How do you hold on to a protein surface where oily side chains are interspersed with charges? The hydrophobic groups need covering, while the charged ones need a partner or continued access to water. That is the problem at this site on a probable Brix domain-containing ribosomal biogenesis protein from Methanobrevibacter. The binding effects that follow, like the structures, are computed estimates that still await a laboratory test.

Here is the target: MLISTSRKPSQKTRKFCKNLAHATGFTSVNRGKMNMRELLLKALEVDEYNLAIVNEIKGNPSRISFYSNKGEILLTLLIGATIENEKMNIAPSQLKIVSEVDELNVLGEIFDFDLVDKAEDNYILISKSDDSPARIYFINKFGDRLNFQINVKKIIEVSND

And here is the starting minibinder, 63 residues long: NELFEGLSEEDQEDTKELIYKRRKVYPYLKSFLPILKEYAKEYGEEAKKELAKQFIEWLKANV

In silico complex, binder last:
Amino acid sequence: MLISTSRKPSQKTRKFCKNLAHATGFTSVNRGKMNMRELLLKALEVDEYNLAIVNEIKGNPSRISFYSNKGEILLTLLIGATIENEKMNIAPSQLKIVSEVDELNVLGEIFDFDLVDKAEDNYILISKSDDSPARIYFINKFGDRLNFQINVKKIIEVSND
Amino acid sequence: NELFEGLSEEDQEDTKELIYKRRKVYPYLKSFLPILKEYAKEYGEEAKKELAKQFIEWLKANV
Repeated sequence: MLISTSRKPSQKTRKFCKNLAHATGFTSVNRGKMNMRELLLKALEVDEYNLAIVNEIKGNPSRISFYSNKGEILLTLLIGATIENEKMNIAPSQLKIVSEVDELNVLGEIFDFDLVDKAEDNYILISKSDDSPARIYFINKFGDRLNFQINVKKIIEVSND
Repeated sequence: NELFEGLSEEDQEDTKELIYKRRKVYPYLKSFLPILKEYAKEYGEEAKKELAKQFIEWLKANV
């Protein structure tokens, strides 16, 4: 998956995109002044055609929208994220998803990761939360939970019916 | 539309442009991707990048 932003992103938003890319093995690209054709050239260079766009509110990464290669929005999440420097120790090619939140099971298809019932290490945990619809955690190849996490404040499903 | 709620006017226009442009190029992209993949396999990454650039210039002129 290719990760980018709206135009003129804050340093916090850029760092969120870097953290997400490091945790997933996705490619983060600076939006800068890139037009749609330049984004497509990047996608062709790295062979990644699904697109995630991060939007910000008051300089904070606050929304992520996932686009198909057809230009459809598959899912939009309102988010809060921890923005920290840490060594990820993830093997992205072997990354799996364990989900407790059925509405987010579609992330298995969007990310192209296997959705499994259980994992010991090297997985994304989509967990129910007391204060929000979900939290997304990253468990490294040693079974340790990273400080990097995503609070899912709202799930905006796209009707494709 | 809930999809655009809370986005600035600039971000709404950017979102609409992304959707429109991706839909417009998709038929050509779908046909091109297998060609690019085989070309990269035979001629390597630098040749792949050059073919990709030529495809982008073709899209600019025709789509």

The binder's opening loop lies by target R63 and K154. Its first helix crosses the target's I53 and Y67, on strands, and M36 and L40, on a helix, while its second helix meets target L41 and L44. Each mutant is compared with the template, the top-ranked design at that moment.

We begin with L to F at position 29, in the binder's first helix, and the mutant ranks far lower. The leucine rests against target L40; with phenylalanine, the prediction finds no reliable binding arrangement. A rigid, bulkier ring may not fit here.

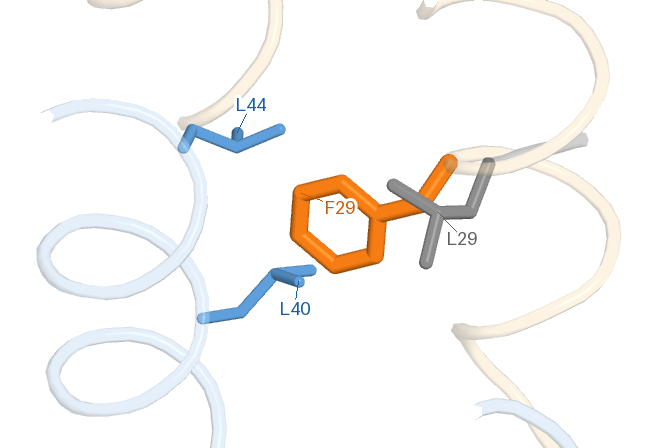
The L to F swap at position 29, overlaid on the earlier pose near target L40 and L44, with the old side chain gray, the new one orange and target residues blue. Here and below, any dashes link polar atoms that lie close in one sampled model; the text counts only contacts that most of the models share.

Next is L to N at position 7, in the opening loop, which scores far below the template. Leucine lies against target N55 and R63, whereas asparagine leaves the placement of the binder uncertain. Even polar residues offer carbon surface to cover, and a small amide probably does that poorly.

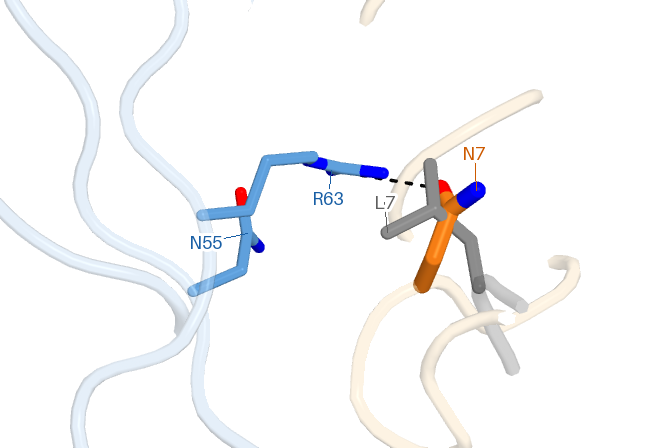
Position 7 going from L to N, beside target N55 and R63.

Swapping T to I at position 15, in the first helix, is computed to be strongly unfavorable. Threonine only grazes target Y67, and the isoleucine mutant yields no dependable complex, so there are no new contacts to explain the result.

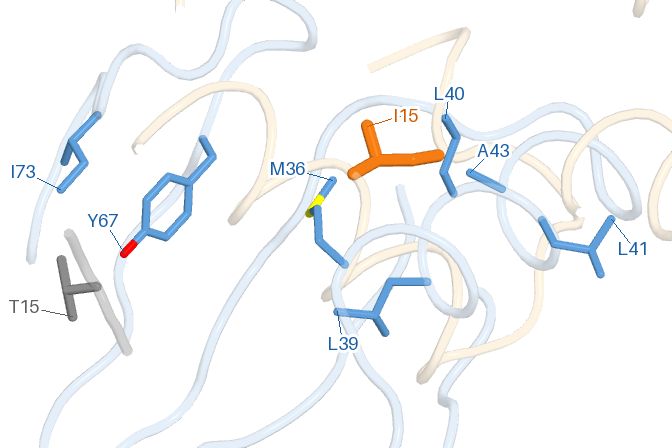
The T to I swap at position 15, overlaid on the earlier pose, with target residues including M36, L40, Y67 and I73.

With R to M at position 22, in the same helix, the mutant comes out ahead in the prediction. Arginine touches target M36, L51 and G71 and hydrogen-bonds to the backbone of Y49 and S68. Methionine gives up those bonds and settles against target L51, Y67, N69 and G71. A flexible, neutral chain plausibly suits this partly oily spot, where burying a charge is costly. Binder E2 loses its salt bridge to target K154, while binder E5 gains contacts nearby. This becomes the template.

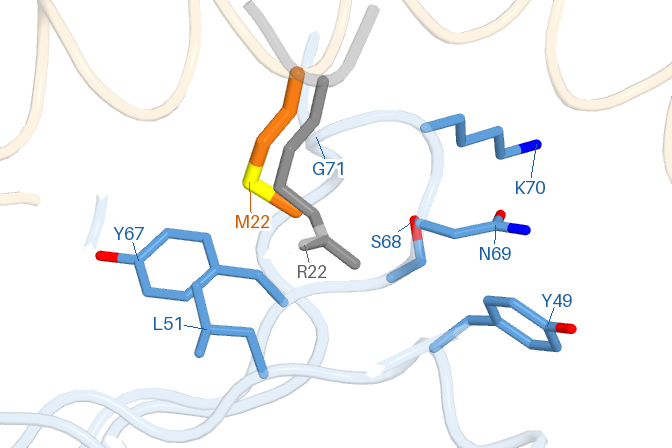
R to M at position 22, among target Y49, L51, Y67, N69 and G71.

Now we pair T to I at position 15 with K to Q at position 24, both in the first helix, and the mutant ranks lower. Isoleucine reaches target I53 and Y67, while neither residue at position 24 holds a lasting contact. Binder E5 slips off target I156, but other contacts are gained, so the cause is unclear and neither swap can be blamed alone.

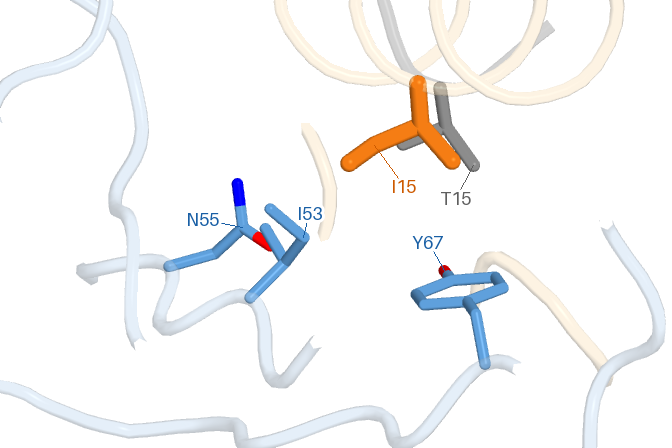
T to I at position 15, near target I53, N55 and Y67.

K to Y at position 21 scores far above the template. This first-helix lysine only brushes target M36, and in the starting design it sat close to the like charge of target R37. Tyrosine lies against R37 itself, probably replacing repulsion with a ring that suits arginine's flat, charged end. Binder V25 also gains target L40, and binder K60 forms a salt bridge with target E45, although binder M22 and I56 each give up some contact. We carry this mutant forward.

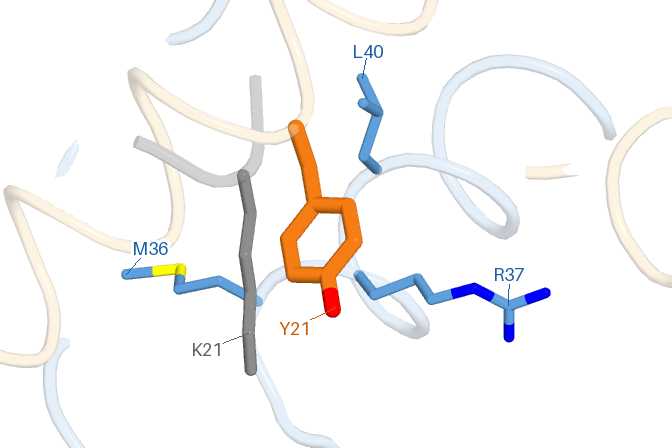
K to Y at position 21, with target M36, R37 and L40.

Combining E to P at position 5, in the loop, with R to Y at position 23, in the first helix, comes out far behind in the prediction. The glutamate makes a backbone hydrogen bond to target R63, touches L78 and forms a salt bridge with K154; proline keeps none of this. Position 23 loses its faint contact with target K70 and G71, and binder L18 leaves target I53. Proline, with its constrained backbone and no amide hydrogen, may distort the loop, but the swaps are not tested separately.

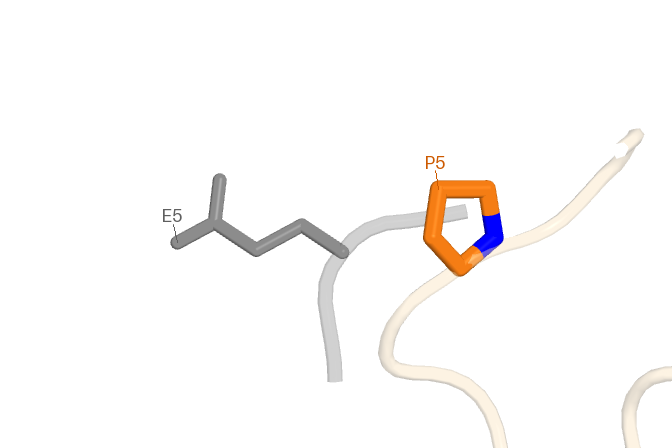
E to P at position 5, with the old binder overlaid on the new pose and no target residue close enough to draw.

The mutant with F to Y at position 4 and D to E at position 14 ranks about level with the template. Either loop ring just skims target R63. On the first helix, the longer acid keeps target R31 and M36 and adds a salt bridge to target R7. Exposed ion pairs compete with water, which may be why the pair brings no gain.

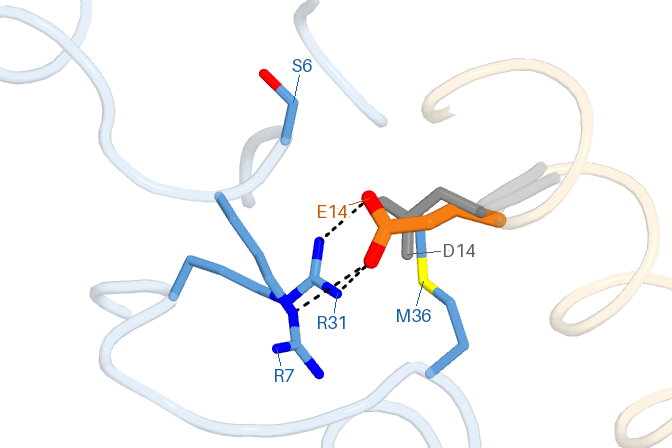
D to E at position 14, facing target R7, R31 and M36.

L to W at position 3 scores much the same as the template. The loop's backbone hydrogen bond to target R63 survives, and the large ring spreads over target Y67, I73, T76 and V158. Meanwhile binder E5 loses contacts with target R63, L78 and K154, so the gains and losses may cancel.

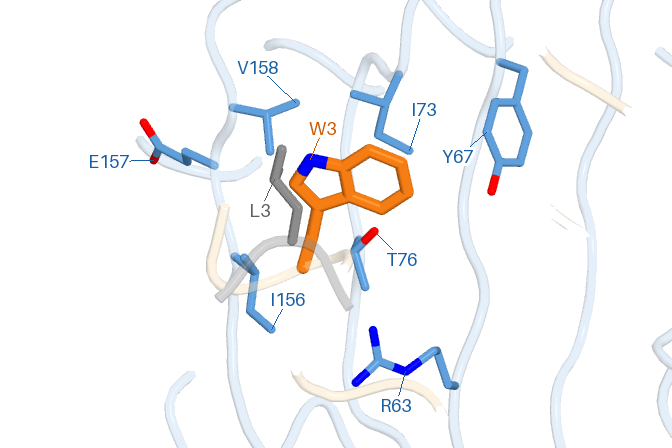
L to W at position 3, with target R63, Y67, I73, T76 and V158.

What about E to D at position 5? It is computed to be roughly neutral. The shorter acid no longer reaches target L78 but keeps the backbone bond to R63 and the salt bridge to K154, suggesting that the extra length matters little.

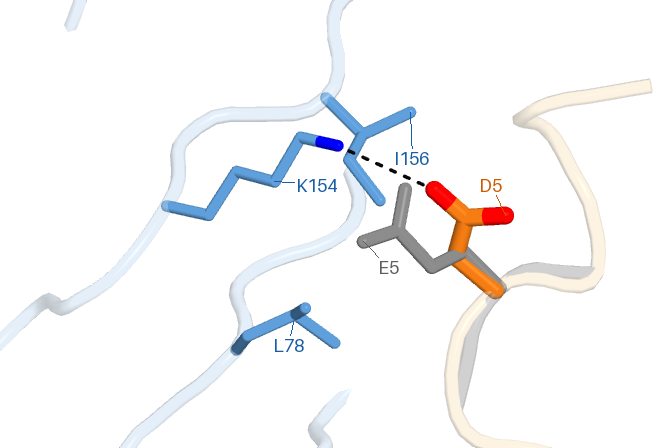
E to D at position 5, near target L78, K154 and I156.

L to N at position 29 ranks lower. In this template the leucine nestles against target L44, Y49 and N69, while asparagine makes only glancing contact with L44, and binder L18 loses target L51. Taken with the phenylalanine result, this suggests a place for a medium-sized hydrophobic side chain.

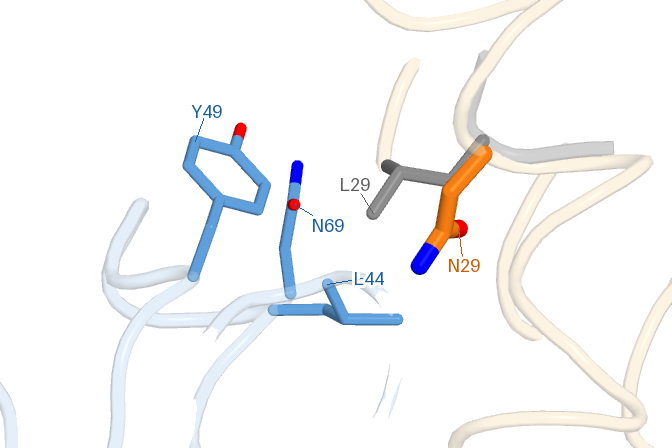
L to N at position 29, beside target L44, Y49 and N69.

Then we combine T to I at position 15 with L to K at position 36, and the mutant scores above the template. Isoleucine again covers target I53 and Y67, where threonine offers little. Farther along the first helix, leucine hardly meets target Y49, whereas lysine hydrogen-bonds to it and forms a salt bridge with target D47. Binder D11 loses a hydrogen bond to target N55. Both swaps look chemically suitable, but the earlier isoleucine mutants fared poorly and lysine is never tried alone, so the credit stays with the pair. Both enter the template.

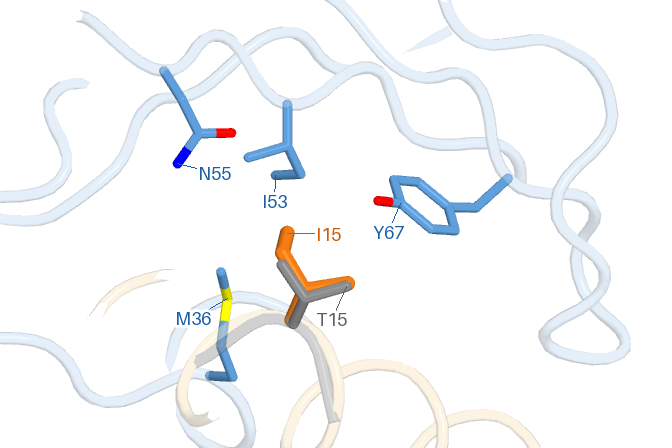
T to I at position 15, with target M36, I53, N55 and Y67.

F to Q at position 4 leaves the ranking essentially unchanged. Phenylalanine is only just in reach of target R63, and glutamine makes no persistent contact. This loop side chain apparently contributes little.

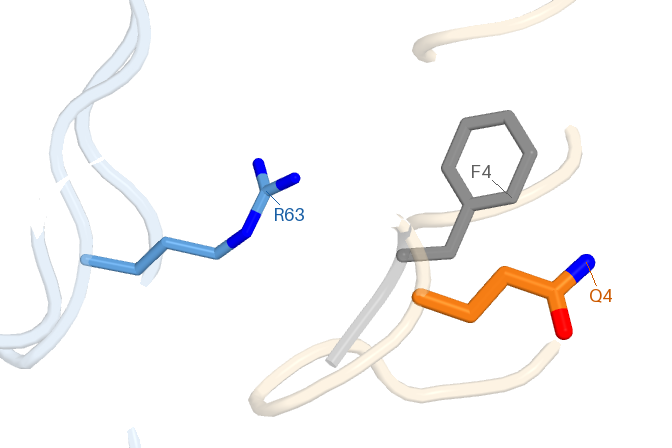
F to Q at position 4, near target R63.

For E to Y at position 2, the prediction is again close to a tie. The loop trades a salt bridge with target K154 for a ring against target I156, and the two seem to be of similar value.

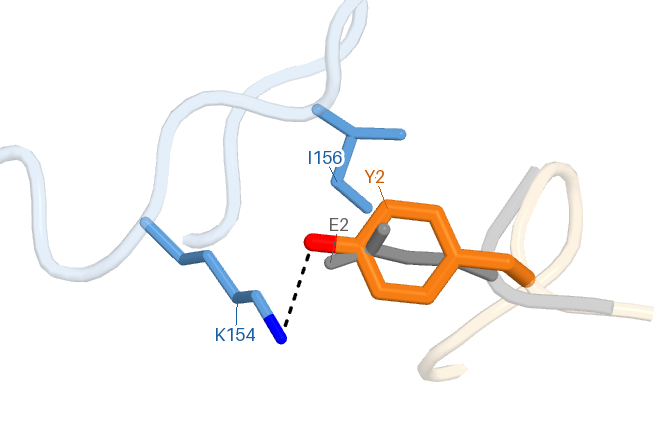
E to Y at position 2, beside target K154 and I156.

E to V at position 5 scores on a par with the template. Valine drops target L78 and the K154 salt bridge, picks up I156, and keeps the backbone hydrogen bond to R63. Glutamate, aspartate and valine all share that bond, so backbone geometry may count for more than charge here.

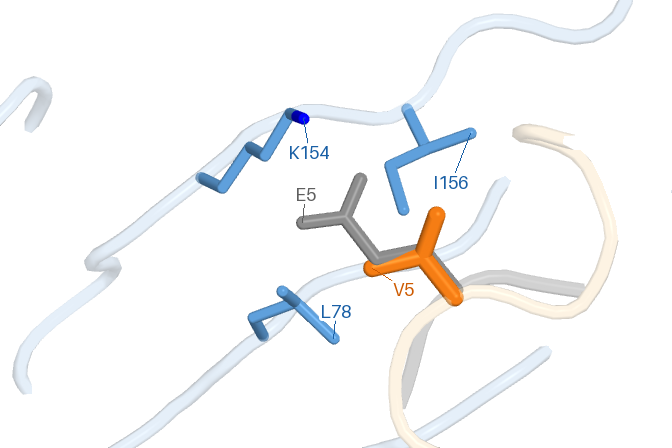
E to V at position 5, with target L78, K154 and I156.

L to F at position 18 is computed to be highly unfavorable. This first-helix leucine fits among target M36, L51, I53 and Y67. Phenylalanine loses I53, as does binder I15, and binder E5 loses contacts with target L78 and K154. The ring probably props the helix away from the strands.

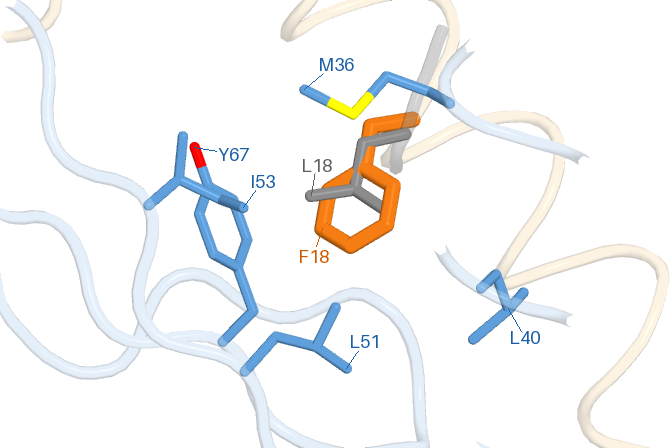
L to F at position 18, among target M36, L51, I53 and Y67.

Y to W at position 26, in the first helix, ranks neither higher nor lower to any clear degree. Both rings lean on target N69 and K70, so the larger one seems to find nothing more to hold.

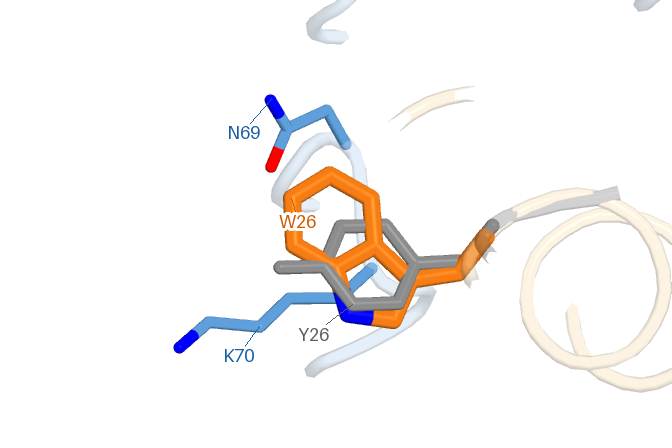
Y to W at position 26, next to target N69 and K70.

Making E to D at position 17 together with Y to K at position 21 comes out behind in the prediction. The shortened acid nearly loses target M36. Lysine touches target M36 and R37, putting a positive charge back where the ring lay. That fits the earlier gain from tyrosine, though the aspartate may share the blame.

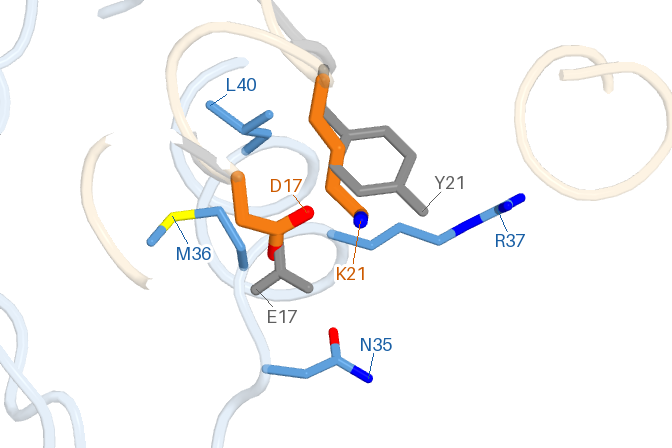
E to D at position 17 and Y to K at position 21, with target N35, M36, R37 and L40.

The best design overall therefore carries I15, Y21, M22 and K36. It ranks far higher than the start, and its interface is predicted with confidence.

Here is its sequence: NELFEGLSEEDQEDIKELIYYMRKVYPYLKSFLPIKKEYAKEYGEEAKKELAKQFIEWLKANV

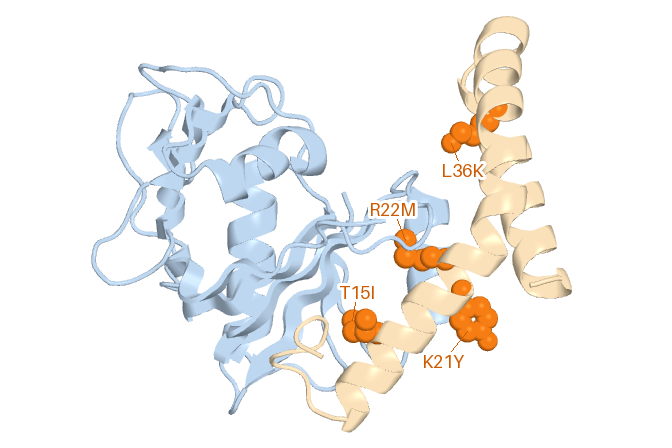
The final complex, with the target pale blue, the binder pale orange and the side chains that differ from the start as orange spheres.

So what does this target want? The predictions favor a first helix with closely fitting hydrophobic side chains: leucine at position 18 against target M36, L51, I53 and Y67, leucine at position 29 against target L44 and Y49, and neutral methionine at position 22 by target Y67. They favor tyrosine at position 21 against target R37, and leucine at position 7 over target N55 and R63. Isoleucine at position 15 is supported only together with lysine at position 36, which meets target D47. Binder position 14 pairs an acid with target R31, and the second helix adds I56, L59 and K60, none of them varied here.

Loop positions 2 to 5 tolerate several side chains, and the tolerated swaps at positions 3 and 5 keep their own backbone bond to target R63. The predictions argue against phenylalanine at position 18 or 29, asparagine at position 7 or 29, a positive charge beside target R37 and, more tentatively, proline at position 5. Above all, they favor side chains that fit, since added bulk or a new salt bridge does not by itself ensure a higher rank.